An antibody Fv against a DUF3795 domain-containing protein

A helical tyrosine, followed directly by a histidine, marks this site on a DUF3795 domain-containing protein from unclassified Candidatus Cloacimonadota. The starting antibody meets the pair, and a nearby hydrophobic surface, through its heavy-chain loops. All structures and binding effects described here are computed predictions rather than laboratory measurements.

Target sequence, possibly one domain of the protein: MAKLLSACGLDCPTCECYLATISNDPEQKADIAKRWSTNYHAEIKAEDINCEGCMSTGKRFSWTEQCPIRACVVAKGYENCSQCADFPCPTNQFLYDAVPAAKLNIEELRK

Starting Fv: VH: EVQLVESGGGLVQPGGSLRLSCAASGFTISFYVMHWVRQAPGKGLEWVASINLIGGYTSYADSVKGRFTISADTSKNTAYLQMNSLRAEDTAVYYCARDRQLFFSGDSEGTYLDYWGQGTLVTVSS VL: DIQMTQSPSSLSASVGDRVTITCRASQSTDNEVAWYQQKPGKAPKLLIYSDDNLASGVPSRFSGSRSGTDFTLTISSLQPEDFATYYCQQSDKKLTFGQGTKVEIK

Computed backbone of the complex, before any changes:
Amino acid sequence: MAKLLSACGLDCPTCECYLATISNDPEQKADIAKRWSTNYHAEIKAEDINCEGCMSTGKRFSWTEQCPIRACVVAKGYENCSQCADFPCPTNQFLYDAVPAAKLNIEELRK
Amino acid sequence: EVQLVESGGGLVQPGGSLRLSCAASGFTISFYVMHWVRQAPGKGLEWVASINLIGGYTSYADSVKGRFTISADTSKNTAYLQMNSLRAEDTAVYYCARDRQLFFSGDSEGTYLDYWGQGTLVTVSS
Amino acid sequence: DIQMTQSPSSLSASVGDRVTITCRASQSTDNEVAWYQQKPGKAPKLLIYSDDNLASGVPSRFSGSRSGTDFTLTISSLQPEDFATYYCQQSDKKLTFGQGTKVEIK
Repeated sequence: MAKLLSACGLDCPTCECYLATISNDPEQKADIAKRWSTNYHAEIKAEDINCEGCMSTGKRFSWTEQCPIRACVVAKGYENCSQCADFPCPTNQFLYDAVPAAKLNIEELRK
Repeated sequence: EVQLVESGGGLVQPGGSLRLSCAASGFTISFYVMHWVRQAPGKGLEWVASINLIGGYTSYADSVKGRFTISADTSKNTAYLQMNSLRAEDTAVYYCARDRQLFFSGDSEGTYLDYWGQGTLVTVSS
Repeated sequence: DIQMTQSPSSLSASVGDRVTITCRASQSTDNEVAWYQQKPGKAPKLLIYSDDNLASGVPSRFSGSRSGTDFTLTISSLQPEDFATYYCQQSDKKLTFGQGTKVEIK
């Protein structure tokens, strides 16, 4: 299975926003927008459901602009945290505490 | 260790104002939806307000809409509840609570309040 | 808005008893339910999330289930520390709690 890693090591093909973007399915996007709006107490529209990966040059879900891990990786000119000598660090620890699989993906790249 | 500590409760007259604080430690509040839930003496739990800092959204129970304002200061890792035009029926212990869901995790599961503060008592009476 | 009607409002049971608490949603919802335990003078504690998942540190004698608009919390063998009030919660649009069920140990 081919992986596409975010800045922190999340596998973008496991994200429903990514999958809906790649399939370009308006009903899938509408369903995600409704569920994310309910679950995150937000007002997300189907037209907001666009993400080709947080490190892509294409579309990105707007909340990625506020991710401190992405900000750090972009500022250092890396593709993801695997290229950082200080890995793991306080900046990414909050995500790895919640999503250990993302850390494992980065560790595999550092081998 | 995740902790939430409420403060700012007290005795206030009807029509008065109070500001509650919820100081968080062990996590960053801007990455979670934060909630206020209250409990009148001898009564059940009542949701009051929610804030999604990343998205810039707030929501309120009908009973407090227009009178209460939820906000946060990320530099202090603290959420707030500004309570104006207080009424006797607002008398309660006010809890802040963290939604279990982390932003940027790639999944959305619903609202489940995994950490609560100890509560702060607001008493509204003459 | 979705209302959550909890039953019974209170019950008394002996240590070792099987206890069942039911919560009924006023209409069909796509959302899953949480259950909270609250001991006197303390904040609520998350027991069950997403209908049937145990929160961290919660004993396996607690379980949750769903049938249509009915949600059930079961304590398979009641222990003295389970004396508390229990609340269900849903979050379709707004957060709504049940009225609570007080469990007293005989």

Numbering runs sequentially along each chain, and antibody residues are labelled heavy-chain or light-chain. Each design is compared with the parent, the best sequence up to that point.

The first design has leucine in place of heavy-chain Phe31 and arginine in place of heavy-chain Tyr57. Its predicted affinity decreases. The leucine still meets target Pro68 and Phe94. The arginine trades a hydrogen bond to the backbone of target Glu43 for a salt bridge with that residue, and heavy-chain Ser59 replaces Thr111 in bonding to target His41. The new charge pair may not make up for the lost aromatic rings.

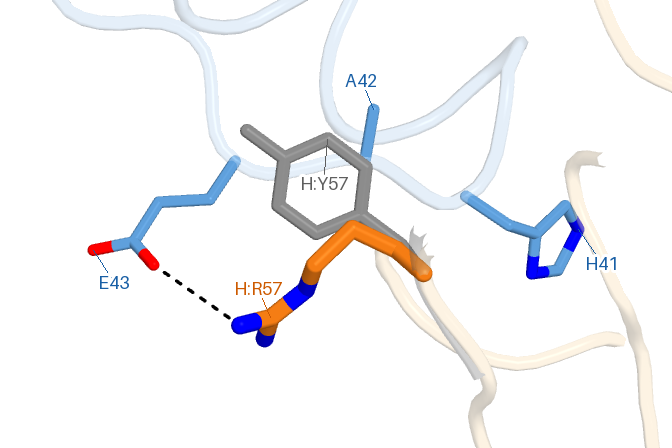
Arginine (orange) in place of heavy-chain Tyr57 (gray), with target His41, Ala42 and Glu43 (blue). Here and below, any dashes link polar atoms that lie close in one sampled model; the discussion ignores those that don't recur across predictions.

Next come valine in place of light-chain Ser91 and phenylalanine in place of light-chain Leu95, both in CDR-L3. All told, the variant is predicted to bind about as strongly as the parent. The valine, like the serine, only grazes target Thr38. The phenylalanine makes fuller contact with target His41, but heavy-chain Gln101 loses its bond to the backbone of target Asn39. Neither substitution is kept.

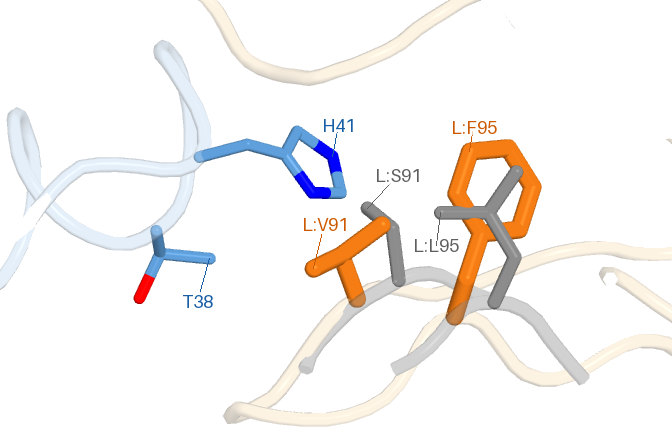
Valine and phenylalanine in place of light-chain Ser91 and Leu95, with target Thr38 and His41.

Tyrosine in place of heavy-chain Phe31, together with serine in place of light-chain Asp52, is predicted to be affinity-enhancing. The CDR-H1 ring still rests against target Pro68 and Phe94, and the light-chain position makes no lasting contact in either form. Heavy-chain Asp107 and Thr111 gain hydrogen bonds to the backbone of target Glu16 and Asn39, respectively. The contacts do not show which substitution is responsible, and both pass into the new parent.

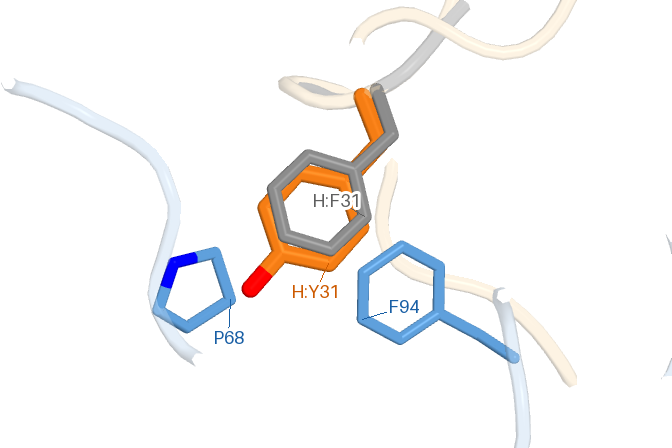
Tyrosine in place of heavy-chain Phe31, with target Pro68 and Phe94.

For predicted binding, arginine in place of heavy-chain Tyr31 is detrimental. It retains target Phe94 but gives up Pro68, and heavy-chain Thr111 loses its bond to target Asn39. A flexible, charged side chain probably covers this nonpolar patch less well than a flat ring does.

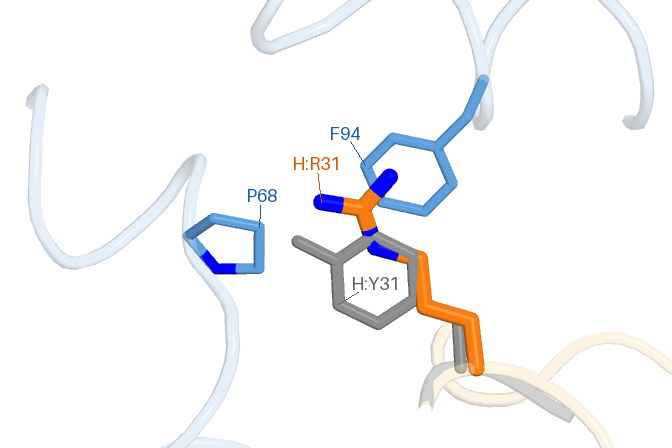
Arginine in place of heavy-chain Tyr31, with target Pro68 and Phe94.

With arginine in place of heavy-chain Ser59 and glutamate in place of heavy-chain Asp99, the modelled hold loosens sharply. Both original residues merely brush the target. The arginine reaches target His41 and bonds to the backbone of Ala42, while the glutamate bonds to His41. However, the antibody shifts, and heavy-chain Val33, Ser50 and Gln101 lose interactions with target Tyr40, His41 and Asn39, respectively. The longer side chains may crowd the histidine.

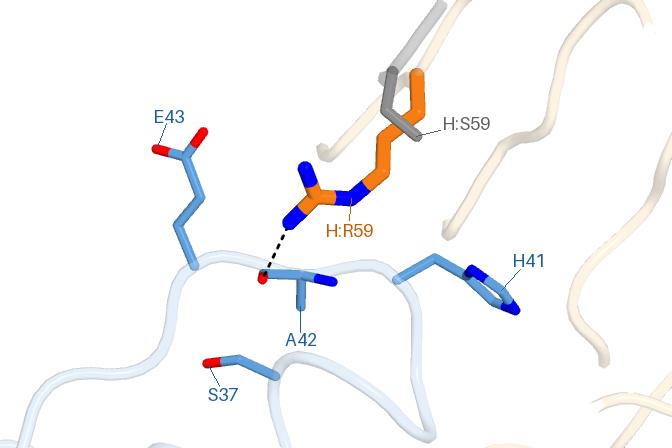
Arginine in place of heavy-chain Ser59, with target Ser37, His41, Ala42 and Glu43.

Another design carries glutamine in place of heavy-chain His35 and tyrosine in place of heavy-chain Phe103. Its computed affinity falls. The glutamine hydrogen-bonds to target His41, against which the histidine had packed. The tyrosine keeps target Trp63 but leaves Tyr40 for Cys67, Pro68 and Phe94, bonding to the backbone of Gln66. The binding geometry changes, and heavy-chain Gln101 abandons target Asn39 and Tyr40 as heavy-chain Arg100 moves in. This rearrangement seems to cost more than the new bonds return.

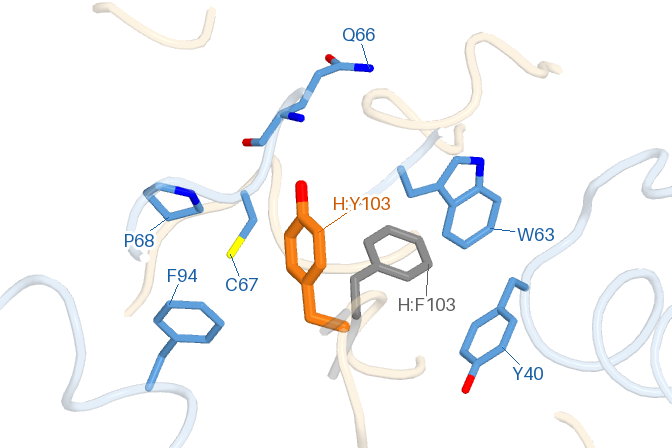
Tyrosine in place of heavy-chain Phe103, with target Tyr40, Trp63, Gln66, Cys67, Pro68 and Phe94.

Lysine in place of heavy-chain Tyr57 is paired with serine in place of light-chain Leu95. Overall, the variant is expected to bind far more weakly. The tyrosine had covered target Ala42 and Glu43, and the leucine had skimmed His41. The new complex cannot be modelled reliably, so its contacts offer no explanation. Both designs that make heavy-chain position 57 positive fare poorly, though each includes another substitution.

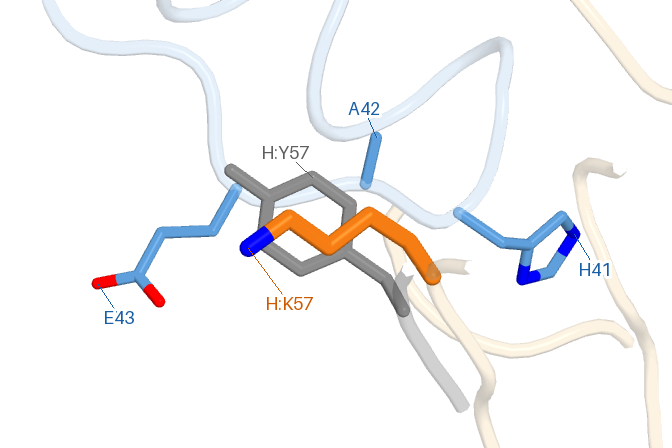
Lysine in place of heavy-chain Tyr57, with target His41, Ala42 and Glu43.

Tyrosine in place of heavy-chain Ser50, combined with leucine in place of heavy-chain Phe104, is strongly affinity-reducing in the prediction. The tyrosine meets target His41, as the serine did. Where the phenylalanine spanned target Gln66, Cys67 and Phe94, the leucine reaches only Cys67. Heavy-chain Val33 also parts from target Tyr40, and the bonds to the Glu16 and Asn39 backbones gained earlier disappear. Lost hydrophobic coverage and added bulk beside the histidine are both plausible causes.

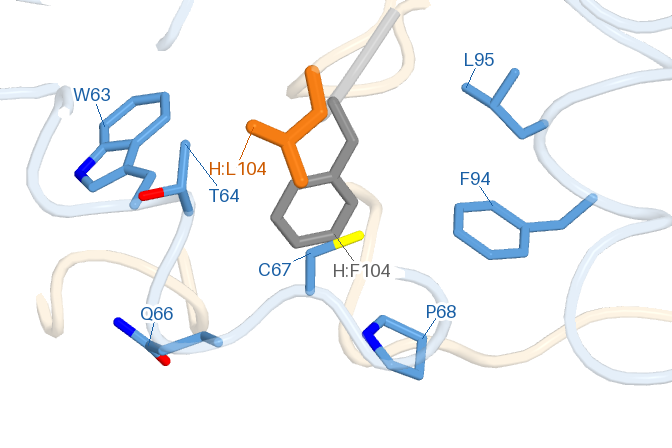
Leucine in place of heavy-chain Phe104, with target Trp63, Gln66, Cys67, Pro68 and Phe94.

Phenylalanine in place of heavy-chain Gly106, in CDR-H3, is predicted to benefit binding. The glycine lay only loosely near target Leu10, Cys15 and Trp36. The ring nestles among target Trp36, Phe61, Trp63 and Thr64, and heavy-chain Phe104 extends its contact to target Pro68. Heavy-chain Asp107 loses a hydrogen bond to target Glu16 but also escapes its like charge, while heavy-chain Thr111 releases target Asn39. Filling an aromatic hollow is the likely source of the gain, and this design becomes the parent.

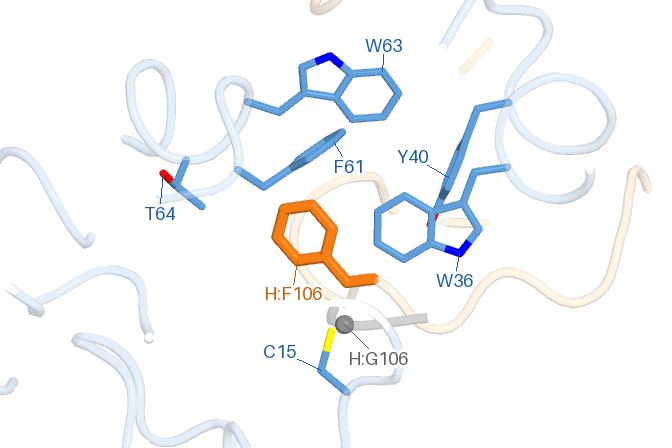
Phenylalanine in place of heavy-chain Gly106, with target Trp36, Phe61, Trp63 and Thr64.

When leucine stands in place of heavy-chain Ser50 and threonine in place of heavy-chain Phe104, the predicted grip slackens greatly. The leucine maintains contact with target His41, but heavy-chain His35 no longer does. The small, polar threonine keeps none of the ring's contacts with target Gln66, Cys67, Pro68 and Phe94. Once again position 50 grows as position 104 shrinks, so their effects cannot be separated.

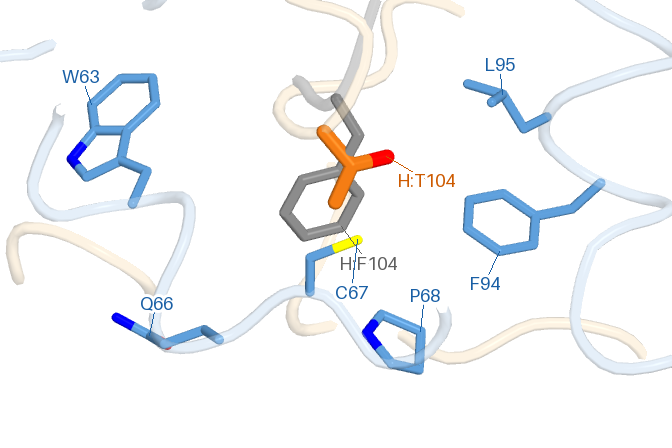
Threonine in place of heavy-chain Phe104, with target Gln66, Cys67, Pro68 and Phe94.

With asparagine in place of heavy-chain Ser59, predicted affinity is roughly maintained. A glancing contact with target His41 becomes a hydrogen bond to its backbone, and light-chain Lys93 bonds to target His41 and Ala42, while heavy-chain Ser50 loses touch with the histidine. New hydrogen bonds may add little when they merely replace bonds to water. The parent is unchanged.

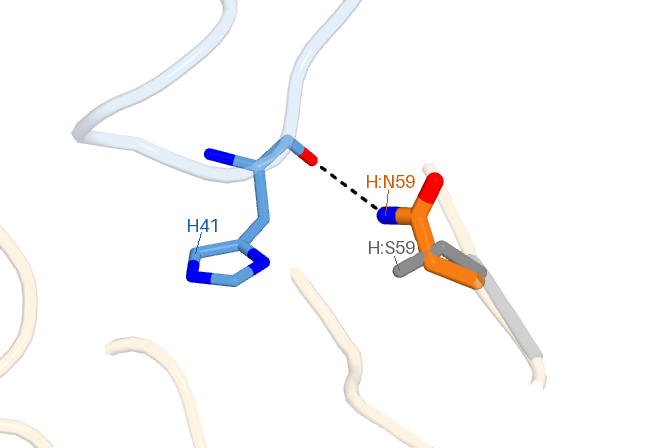
Asparagine in place of heavy-chain Ser59, with target His41.

Within CDR-H3, asparagine in place of heavy-chain Gln101 accompanies proline in place of heavy-chain Ser108. Taken together, they are predicted to make the antibody bind more strongly. The asparagine preserves the glutamine's interactions with target Asn39 and Tyr40. The proline gives up a hydrogen bond to target Asn39 but lies against Trp36, Asn39 and Tyr40. The backbones of heavy-chain Leu102, Phe103 and Phe106 now bond to target Tyr40, although heavy-chain Ser50 leaves target His41. The pair may settle the loop around the tyrosine, and both enter the parent.

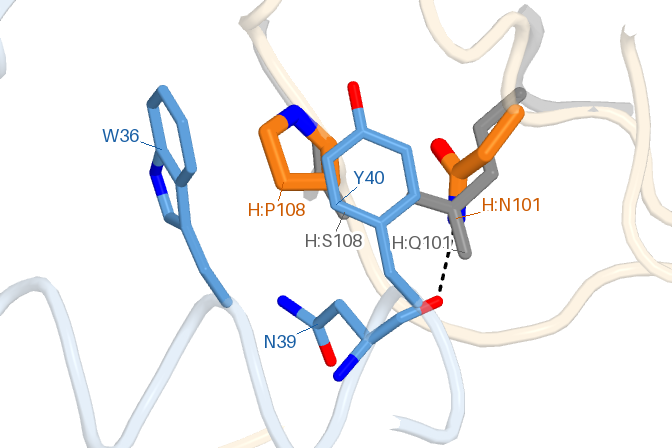
Proline and asparagine in place of heavy-chain Ser108 and Gln101, with target Trp36, Asn39 and Tyr40.

Leucine in place of heavy-chain Phe103 is computed to be about affinity-neutral. It still contacts target Tyr40 and Trp63. The position's backbone bond to Tyr40 is lost, and heavy-chain Ser50 returns to target His41. A sizeable nonpolar side chain apparently suffices here, but the parent keeps its phenylalanine.

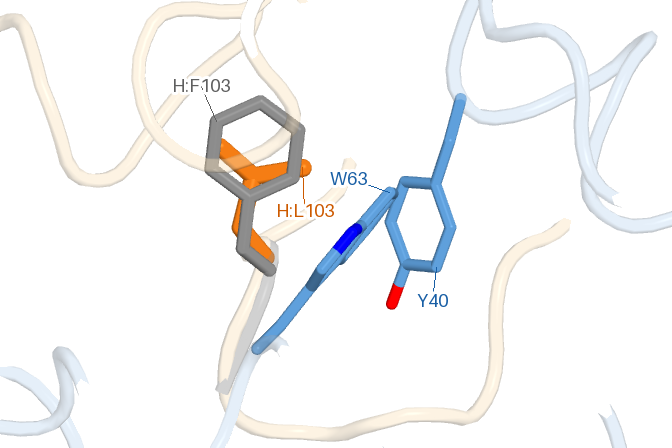
Leucine in place of heavy-chain Phe103, with target Tyr40 and Trp63.

For predicted binding, glutamate in place of heavy-chain Leu102 together with arginine in place of light-chain Asp30 is close to neutral. The glutamate keeps target Phe94, exchanges Leu95 for Ala98 and loses the backbone bond to Tyr40, as does heavy-chain Phe103. Unlike the aspartate, the arginine reaches the target, touching Arg35 but sitting near the positive charges of both Lys34 and Arg35. The contacts do not explain why these charges are tolerated, and neither substitution is retained.

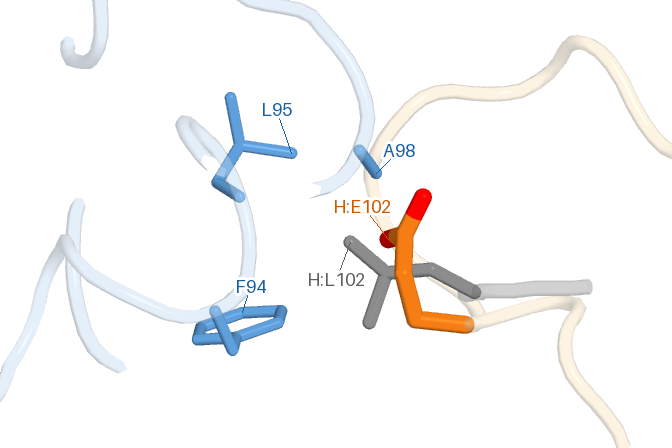
Glutamate in place of heavy-chain Leu102, with target Phe94, Leu95 and Ala98.

The best design carries heavy-chain Tyr31, Asn101, Phe106 and Pro108 with light-chain Ser52. Its interface is modelled with confidence, and it is predicted to bind far better than the starting antibody.

Final Fv: VH: EVQLVESGGGLVQPGGSLRLSCAASGFTISYYVMHWVRQAPGKGLEWVASINLIGGYTSYADSVKGRFTISADTSKNTAYLQMNSLRAEDTAVYYCARDRNLFFSFDPEGTYLDYWGQGTLVTVSS VL: DIQMTQSPSSLSASVGDRVTITCRASQSTDNEVAWYQQKPGKAPKLLIYSDSNLASGVPSRFSGSRSGTDFTLTISSLQPEDFATYYCQQSDKKLTFGQGTKVEIK

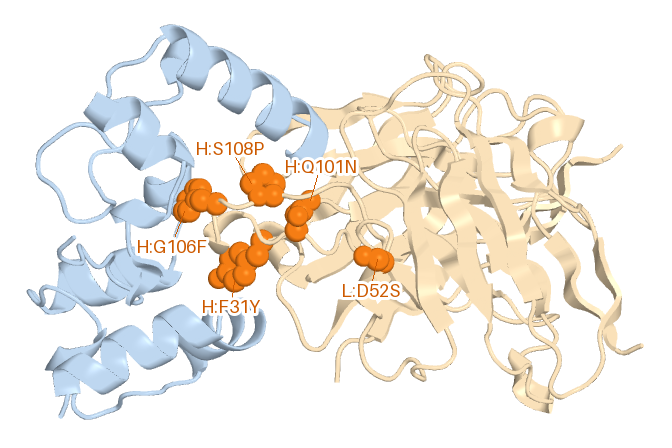
The final complex, target pale blue and antibody pale orange, with side chains that differ from the start as orange spheres.

The predictions favor a CDR-H3 that wraps target Tyr40 with backbone hydrogen bonds and covers the neighboring hydrophobic surface. The clearest gain from one substitution is heavy-chain Phe106, an aromatic ring among target Trp36, Phe61 and Trp63. Heavy-chain Asn101 and Pro108 are favored as a pair beside target Asn39 and Tyr40. Rings at heavy-chain positions 31 and 104 appear to suit target Pro68 and Phe94, and heavy-chain Tyr57 appears to suit target Ala42 and Glu43. Heavy-chain position 103 accepts either phenylalanine or leucine.

The predictions disfavor arginine at heavy-chain position 31. On evidence from paired substitutions only, they also disfavor a positive charge at heavy-chain position 57, a smaller residue at 104, and bulky or lengthened side chains at 50, 59 and 99 around target His41. Extra hydrogen bonds near that histidine bring no predicted gain, so the predictions favor keeping its surroundings compact and adding nonpolar contact where the target has room.